Student: The target is single-stranded DNA-binding protein from Sphingobacterium: MQHLTARVTQDARVKTFENGRSVVNFKVVKNRYYKNKEGKRIEQAEFFQCSYWRTAKIAPYITKGQVVELLGEPSADCYIGIDGKPVPVMRLKVNEIIFHSAQKKAEEKSTDNTNKNTAESSDDLPF

The starting binder is: SNREMKRIFKLLRRALRKAKTREQAKSILTALQAFRMIVEGSKELRKEYRALKRRIKKAIKELQ

The two are predicted to dock like this:
């Protein structure tokens, strides 16, 4: 059982199977920063492919940019890509989700404000 | 599982033997580090992880 606090990188998607079961799929990233002995900042981004099987009702709350706490079972894989580079895959079968700062986004949020949101622009996704 | 990670370590060691450039060796290090969280729960896996990390870092220093 793994506990992980991470940021959602894309809105969750729901897949429904022929037997009526659904899975909520989403990706998260955990950024870690440390300094080596020379004071150089080292950044490590860890990506997890998450699946949640308990209910599809939570999918609207799992949106890009949200910070979530996850409790789940991890698994790993790796393959060699076409360019010869290894491609690591981390998966998490999520048992529990805790939303930080989450609100009921499934309720018709019709905030159409044109407030200038500026330009904190340049924030590339850290994944 | 230990079996999953041992297979992944073997794959990465094979890739390291084939690495001809510093960039290739660095890509192997980046891939290894993606599994740091999953190895923390096993003393055996941590030992293999650290040994492989040292070998990759040595290769990075020696390659162009």
């Amino acid at each position: 059982m793994q506990h992980l606090t991470a940021r959602v990188t894309q809105d969750a998607r729901v897949k429904t199977f022929e037997n009526g079961r659904s899975v909520v799929n989403f990706k998260v990233v955990k950024n870690r920063y440390y300094k080596n002995k020379e004071g150089k900042r080292i950044e490590q981004a860890e990506f997890f492919q998450c699946s949640y099987w308990r209910t599809a009702k939570i999918a609207p709350y799992i949106t890009k940019g949200q910070v979530v706490e996850l409790l789940g079972e991890p698994s790993a894989d790796c393959y060699i890509g076409i360019d010869g580079k290894p491609v690591p895959v981390m998966r998490l079968k999520v048992n529990e989700i805790i939303f930080h700062s989450a609100q009921k986004k499934a309720e018709e949020k019709s905030t159409d404000n044109t407030n200038k949101n500026t330009a904190e622009s340049s924030d590339d996704l850290p994944f | 599982s230990n079996r999953e990670m041992k297979r992944i370590f073997k794959l990465l060691r094979r890739a390291l033997r084939k690495a001809k450039t510093r960039e290739q060796a660095k890509s192997i290090l980046t891939a290894l580090q993606a599994f740091r969280m999953i190895v923390e729960g096993s003393k055996e896996l941590r030992k293999e992880y650290r040994a492989l990390k040292r070998r990759i870092k040595k290769a990075i220093k020696e390659l162009q």

Tutor: Every structure and outcome here is a computed view of the interface, not a laboratory measurement.

Student: Is the binder substitution Ala31→Trp predicted to improve or worsen binding?

Tutor: It worsens it greatly. Ala31, on the binder's second helix, sits against target Pro86 and Pro88. With tryptophan, no reliable bound arrangement emerges, probably because the large ring cannot fit there.

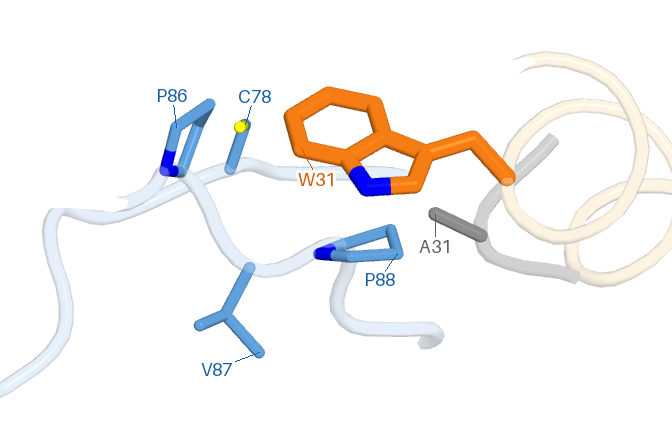
Ala31→Trp near target Pro86 and Pro88, with the old side chain gray, the new one orange and target residues blue. Each close-up shows one of several predicted models, with close polar atoms joined by dashes; only those that persist from model to model count as bonds in the text.

Student: What is the verdict on Met5→Trp/Ile8→Pro/Leu12→Phe/Ala31→Arg: tighter, looser or the same?

Tutor: Looser, by prediction. Arg31 forms a salt bridge with target Asp83 and Phe12 reaches more surface, but binder Glu23 loses its salt bridge with target Lys85. Proline may also distort the first helix, though no single substitution can be blamed.

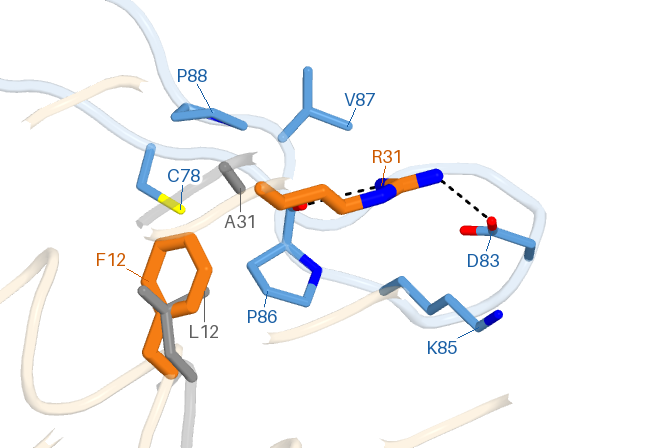
Ala31→Arg and Leu12→Phe near target Cys78, Asp83, Pro86 and Pro88.

Student: Is predicted binding worse or better with Arg7→Trp/Leu12→Phe/Arg36→Met/Met37→Arg?

Tutor: Far worse, with no dependable placement of the binder. The step removes salt bridges from Arg7 to target Asp77 and from Arg36 to target Glu46. It also puts a charge where Met37 lay against target Phe48. Any of these could contribute.

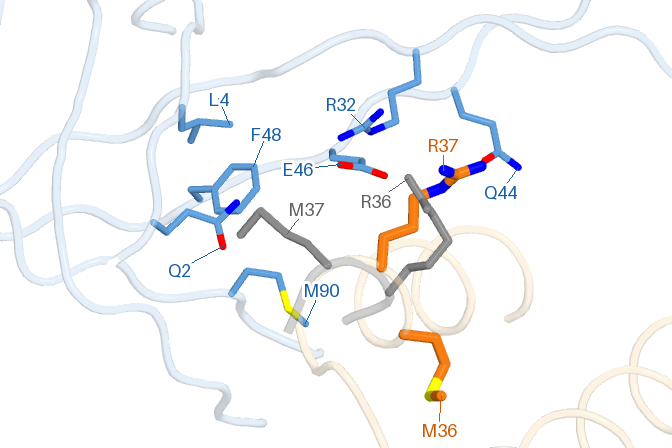
Met37→Arg and Arg36→Met near target Arg32, Glu46 and Phe48.

Student: Should Glu4→Trp/Leu12→Phe/Gln33→Tyr/Ala34→Phe be avoided?

Tutor: Yes, modelled binding drops sharply. Phe34 adds target Met90 to alanine's contact with Pro88, but Tyr33 finds no stable partner and the binder shifts. Its Glu23 salt bridge goes, and its Phe35 leaves target Asp77 and Met90. The combined bulk may push it out of place.

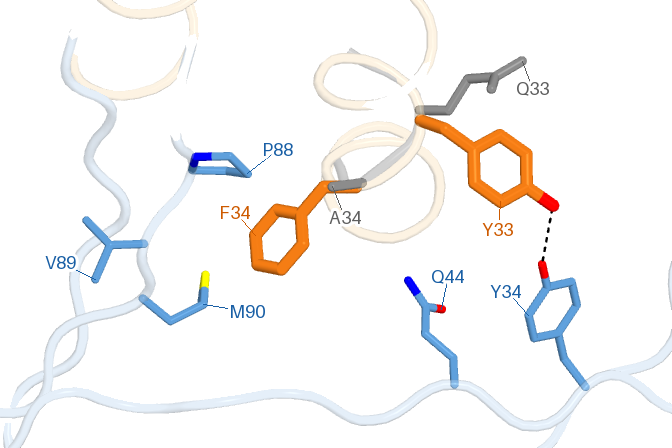
Ala34→Phe and Gln33→Tyr near target Gln44, Pro88 and Met90, with the old binder overlaid on the new pose.

Student: Is complex formation favoured or disfavoured by Glu23→Leu/Gln33→Tyr/Arg36→Tyr/Ile38→Tyr?

Tutor: Disfavoured, in the prediction. Tyr38 hydrogen-bonds to the backbone of target Ser75, and Tyr36 meets target Phe127. However, Leu23 and Tyr36 cannot keep the salt bridges to target Lys85 and Glu46, which may outweigh those gains.

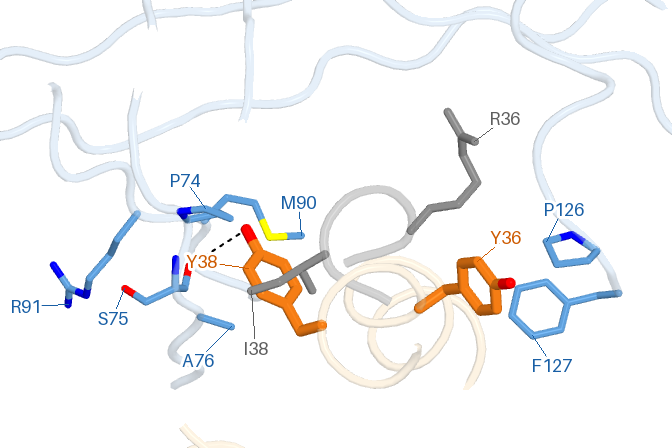
Ile38→Tyr and Arg36→Tyr near target Ser75, Met90 and Phe127.

Student: So if I introduce Glu4→Leu, does predicted binding go down?

Tutor: No, it holds about steady. Glu4, early in the first helix, only grazes target Ser75 and Ala76. Leucine rests against Ala76, but that small nonpolar contact seems to add little. The starting design remains the running best.

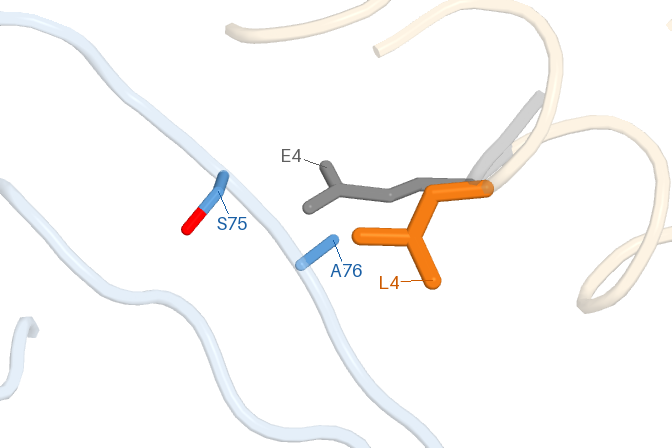
Glu4→Leu near target Ser75 and Ala76, with the old binder overlaid on the new pose.

Student: Can you tell me whether Glu4→Asp/Ala15→Leu/Ser27→Ala/Met37→Phe improves or worsens binding?

Tutor: It improves predicted binding, and all four carry forward in a new running best. Asp4 hydrogen-bonds to the backbone of target Ala76, Leu15 covers nonpolar target Ile80 and Pro86, and Ala27 keeps serine's contact with target Lys85.

Position 37 leaves target Gln2 and Phe48 to lie across Arg32, Tyr33, Tyr34, Gln44 and Glu46, where a flat ring can cover both aromatic groups and the stems of long polar side chains. Binder Gln33 and Arg36 also gain hydrogen bonds to target Gln44, although binder Phe35 loses some packing. The credit belongs to the group.

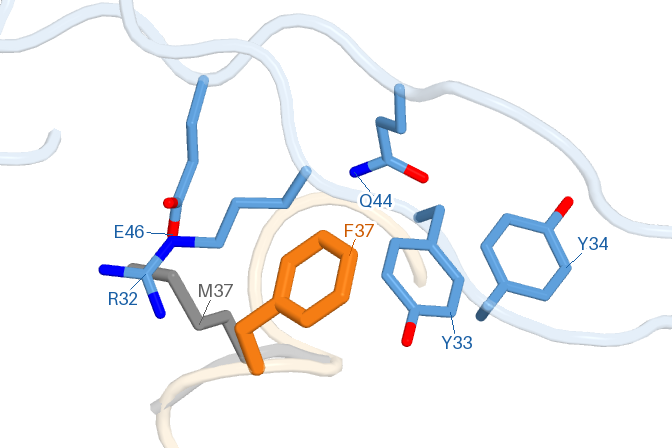
Met37→Phe near target Arg32, Tyr33, Tyr34, Gln44 and Glu46, with the old binder overlaid on the new pose.

Student: Give me a verdict on Ile8→Met: tighter, looser or the same?

Tutor: Much looser, as computed. Both side chains touch target Ala76, Asp77 and Cys78, but with methionine, binder Asp4 loses its hold on Ala76. Branched, compact isoleucine may seat the first helix better than a long, flexible chain.

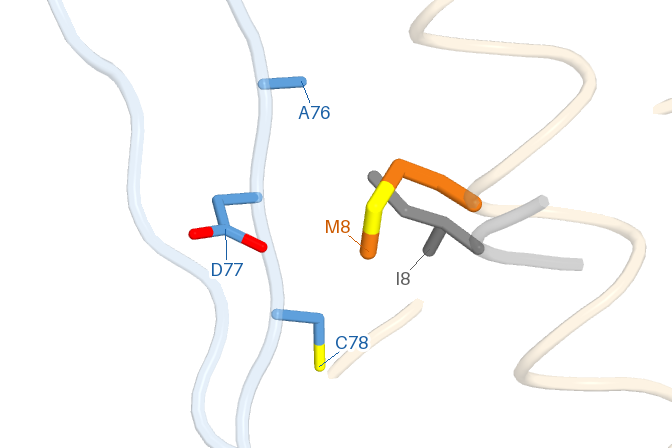
Ile8→Met near target Ala76, Asp77 and Cys78.

Student: Is binding expected to be worse or better with Phe37→Tyr?

Tutor: Worse. Phenylalanine's broad contact shrinks to a light brush with target Arg32 and Glu46. The only chemical difference is a hydroxyl, which may keep the ring from settling in the same way.

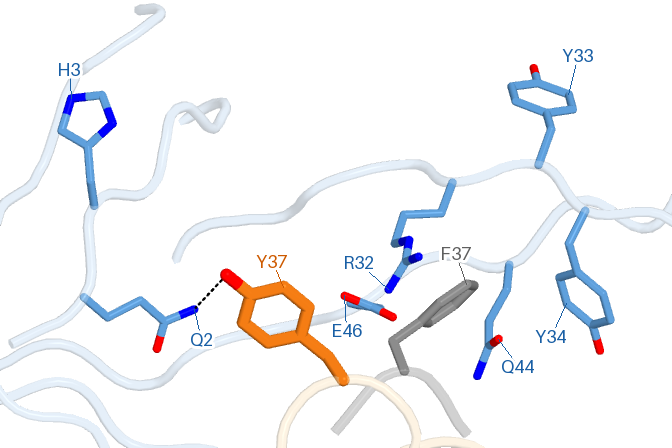
Phe37→Tyr near target Arg32, Tyr33, Tyr34 and Glu46.

Student: Should I avoid Leu11→Val/Ala27→Trp/Phe37→Tyr/Ile38→Leu?

Tutor: Yes, predicted binding drops. The shorter Val11 hardly reaches target Cys78 and Ile80, and Tyr37 keeps only target Arg32. Leu38 still meets target Met90. Trp27 spreads over target Gly84, Lys85 and Pro86, but binder Glu23 loses its salt bridge. Only the tyrosine is known to be unfavourable on its own in these predictions.

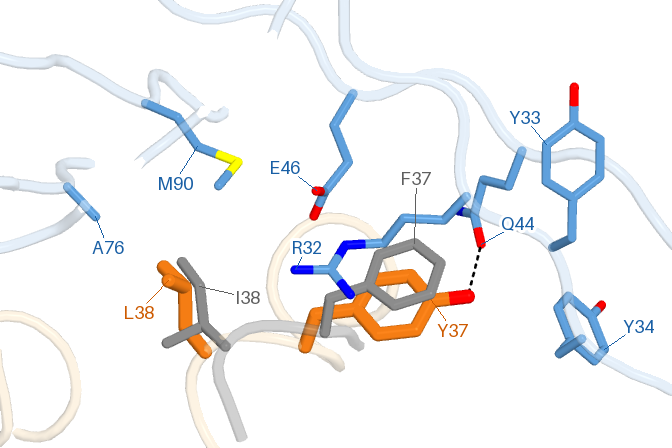
Phe37→Tyr and Ile38→Leu near target Arg32, Tyr34 and Met90.

Student: Does Lys53→Glu favour or disfavour complex formation?

Tutor: It is predicted to favour it, so Glu53 joins the running best. This position is on the third helix, and neither side chain has a lasting target contact, so contacts don't explain the gain. Easing the binder's strong positive charge is one possibility.

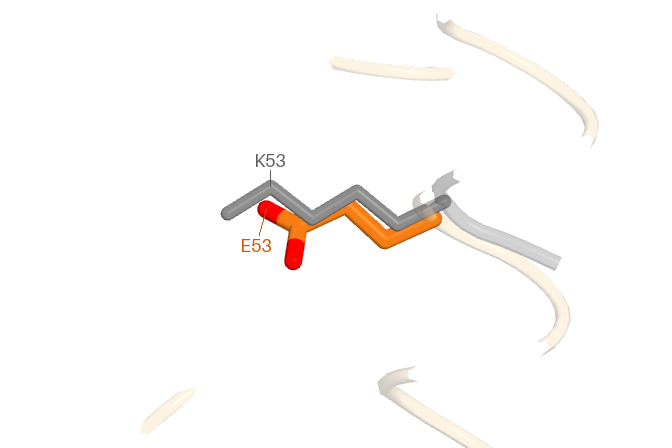
Lys53→Glu, with no target residue close enough to draw.

Student: If I introduce Arg54→Lys, does modelled binding go down?

Tutor: No, it stays about level, and Arg54 is kept. The swap preserves the charge at another third-helix position with no regular partner on the target.

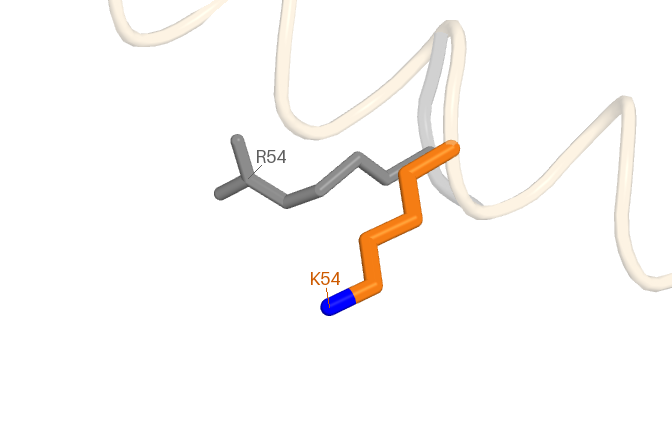
Arg54→Lys, with no target residue close enough to draw.

Student: Does Phe37→Leu improve or worsen predicted binding?

Tutor: It worsens it greatly. Leucine touches only target Arg32, and binder Arg36 loses its hydrogen bond to target Gln44. Being hydrophobic is apparently not enough here; the patch seems to need the width and flatness of a ring.

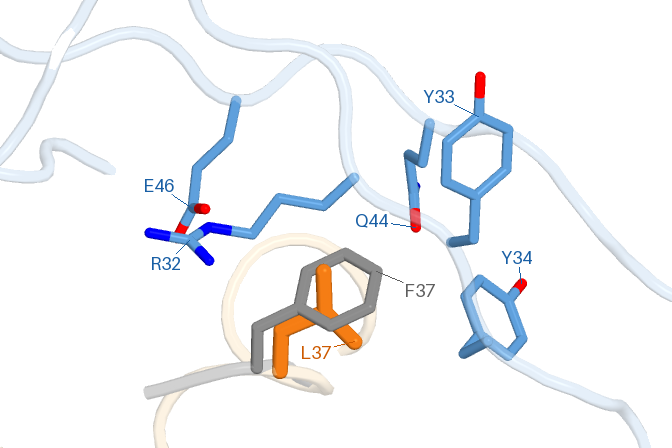
Phe37→Leu near target Arg32, Tyr33, Tyr34 and Gln44.

Student: And the verdict on Ile38→Ala: tighter, looser or the same?

Tutor: Tighter, by prediction, and Ala38 enters the running best. By this stage Ile38 only skims target Glu46 and Ala76, whereas alanine nestles against target Met90. A small side chain that suits helices may let the second helix sit more snugly.

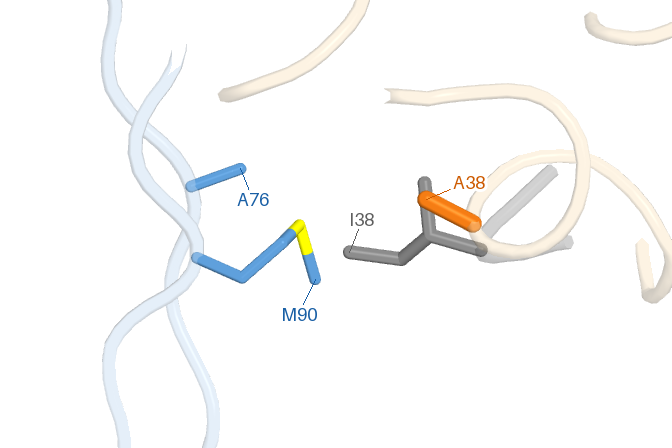
Ile38→Ala near target Ala76 and Met90.

Student: Is computed binding worse or better with Ala38→Phe?

Tutor: Worse. The ring trades target Met90 for Pro74, Ser75 and Ala76, and binder Arg7 loses a hydrogen bond to that Ala76's backbone. Bulk here probably crowds the stretch that the first helix grips, so touching more residues does not help.

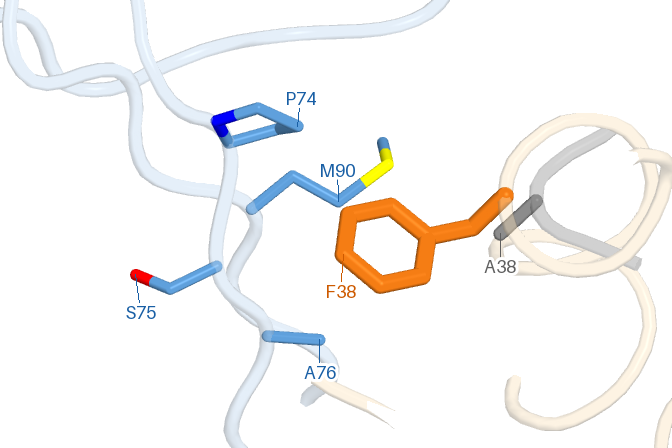
Ala38→Phe near target Pro74, Ser75, Ala76 and Met90.

Student: Should Arg14→Leu be avoided?

Tutor: Not necessarily; it looks neutral in the prediction. Although it lies on the first helix, neither residue engages the target consistently, so leucine has no evident surface to cover. The running best keeps Arg14.

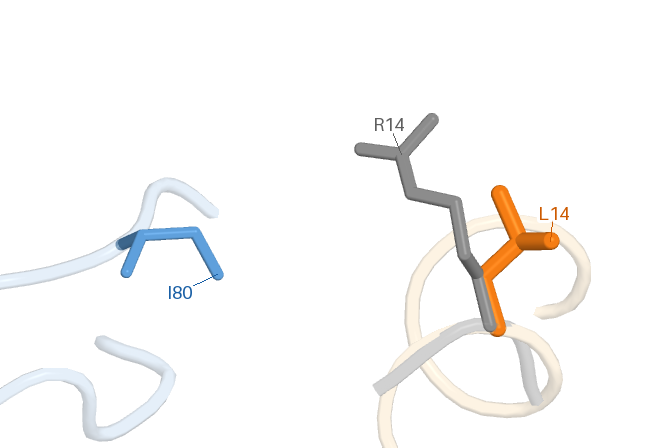
Arg14→Leu near target Ile80.

Student: Is complex formation favoured or disfavoured by Asp4→Glu/Glu23→Asp/Gln33→Glu/Phe37→Met?

Tutor: Strongly disfavoured, as modelled. Glu4 and Glu33 keep their hydrogen bonds, and Asp23 still pairs with target Lys85, though without packing against it. Met37 gains target Phe48 but gives up Tyr33, Tyr34 and Gln44, and binder Arg7 loses its backbone hydrogen bond. Losing the ring is a plausible cause, but this step does not isolate it.

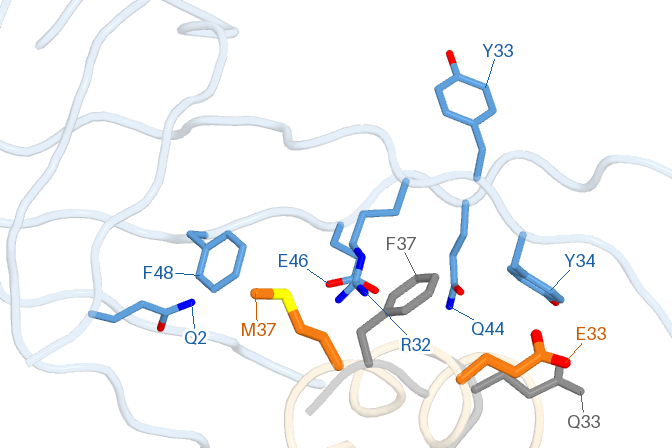
Phe37→Met and Gln33→Glu near target Arg32, Tyr34, Gln44 and Phe48.

Student: So if I introduce Phe37→Tyr into the present running best, does binding go down?

Tutor: Yes, it is predicted to drop. Tyrosine hydrogen-bonds to the backbone of target Tyr33 and touches Arg32 and Glu46, but no longer packs against the target's two tyrosines or Gln44. Binder Glu40 also loses a salt bridge with target Arg32. One new hydrogen bond seems a poor trade for the lost fit.

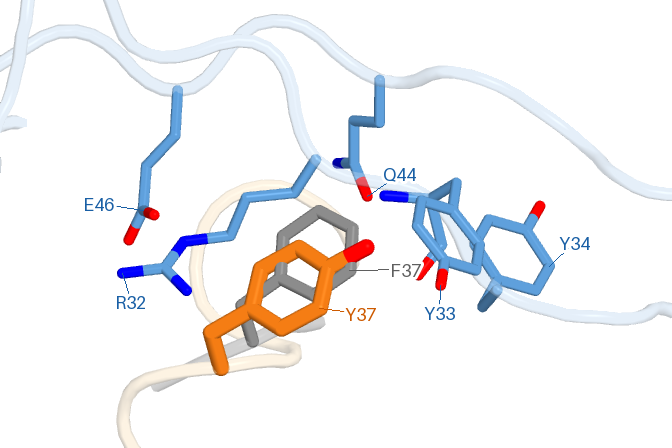
Phe37→Tyr near target Arg32, Tyr33, Tyr34 and Glu46.

Student: Which design is best overall?

Tutor: The one carrying Glu4→Asp/Ala15→Leu/Ser27→Ala/Met37→Phe/Ile38→Ala/Lys53→Glu. It is predicted to bind far better than the start, with a confidently modelled interface.

Its sequence is: SNRDMKRIFKLLRRLLRKAKTREQAKAILTALQAFRFAVEGSKELRKEYRALERRIKKAIKELQ

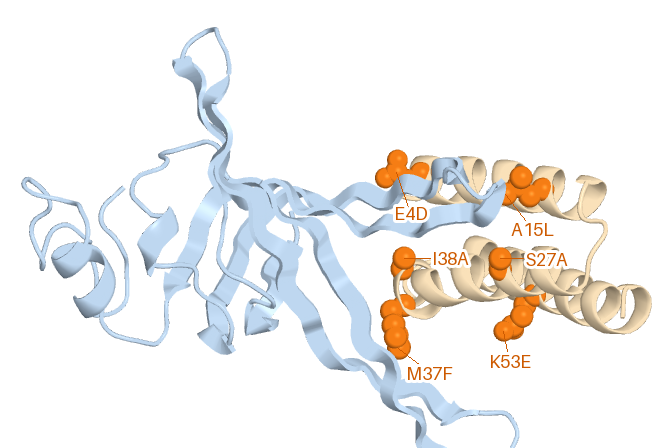
The final complex, with the target pale blue, the binder pale orange and side chains that differ from the start as orange spheres.

Student: What does this target want from a binder?

Tutor: The predictions favour two helices lying against its strands. On the first, aliphatic Ile8, Leu11, Leu12 and Leu15 cover the target from Ala76 to Ile80, along with Pro86. On the second, small alanines at 31, 34 and 38 fit against target Pro86, Pro88 and Met90, with binder Phe35 packing alongside. Position 37 shows the clearest preference: phenylalanine, spread across target Arg32, Tyr33, Tyr34, Gln44 and Glu46.

Polar contacts complete the interface, though none is tested by a lone substitution in the final design. Binder Asp4 and Arg7 bond to the backbone of target Ala76, and binder Gln33 and Arg36 to target Gln44. Binder Arg7, Glu23 and Glu40 form salt bridges with target Asp77, Lys85 and Arg32, respectively. Away from the interface, glutamate is favoured over lysine at 53, for unclear reasons.

The predictions argue against large rings at 31 or 38, methionine at 8, and tyrosine or leucine at 37. They also suggest caution with any added contact that displaces existing packing or salt bridges.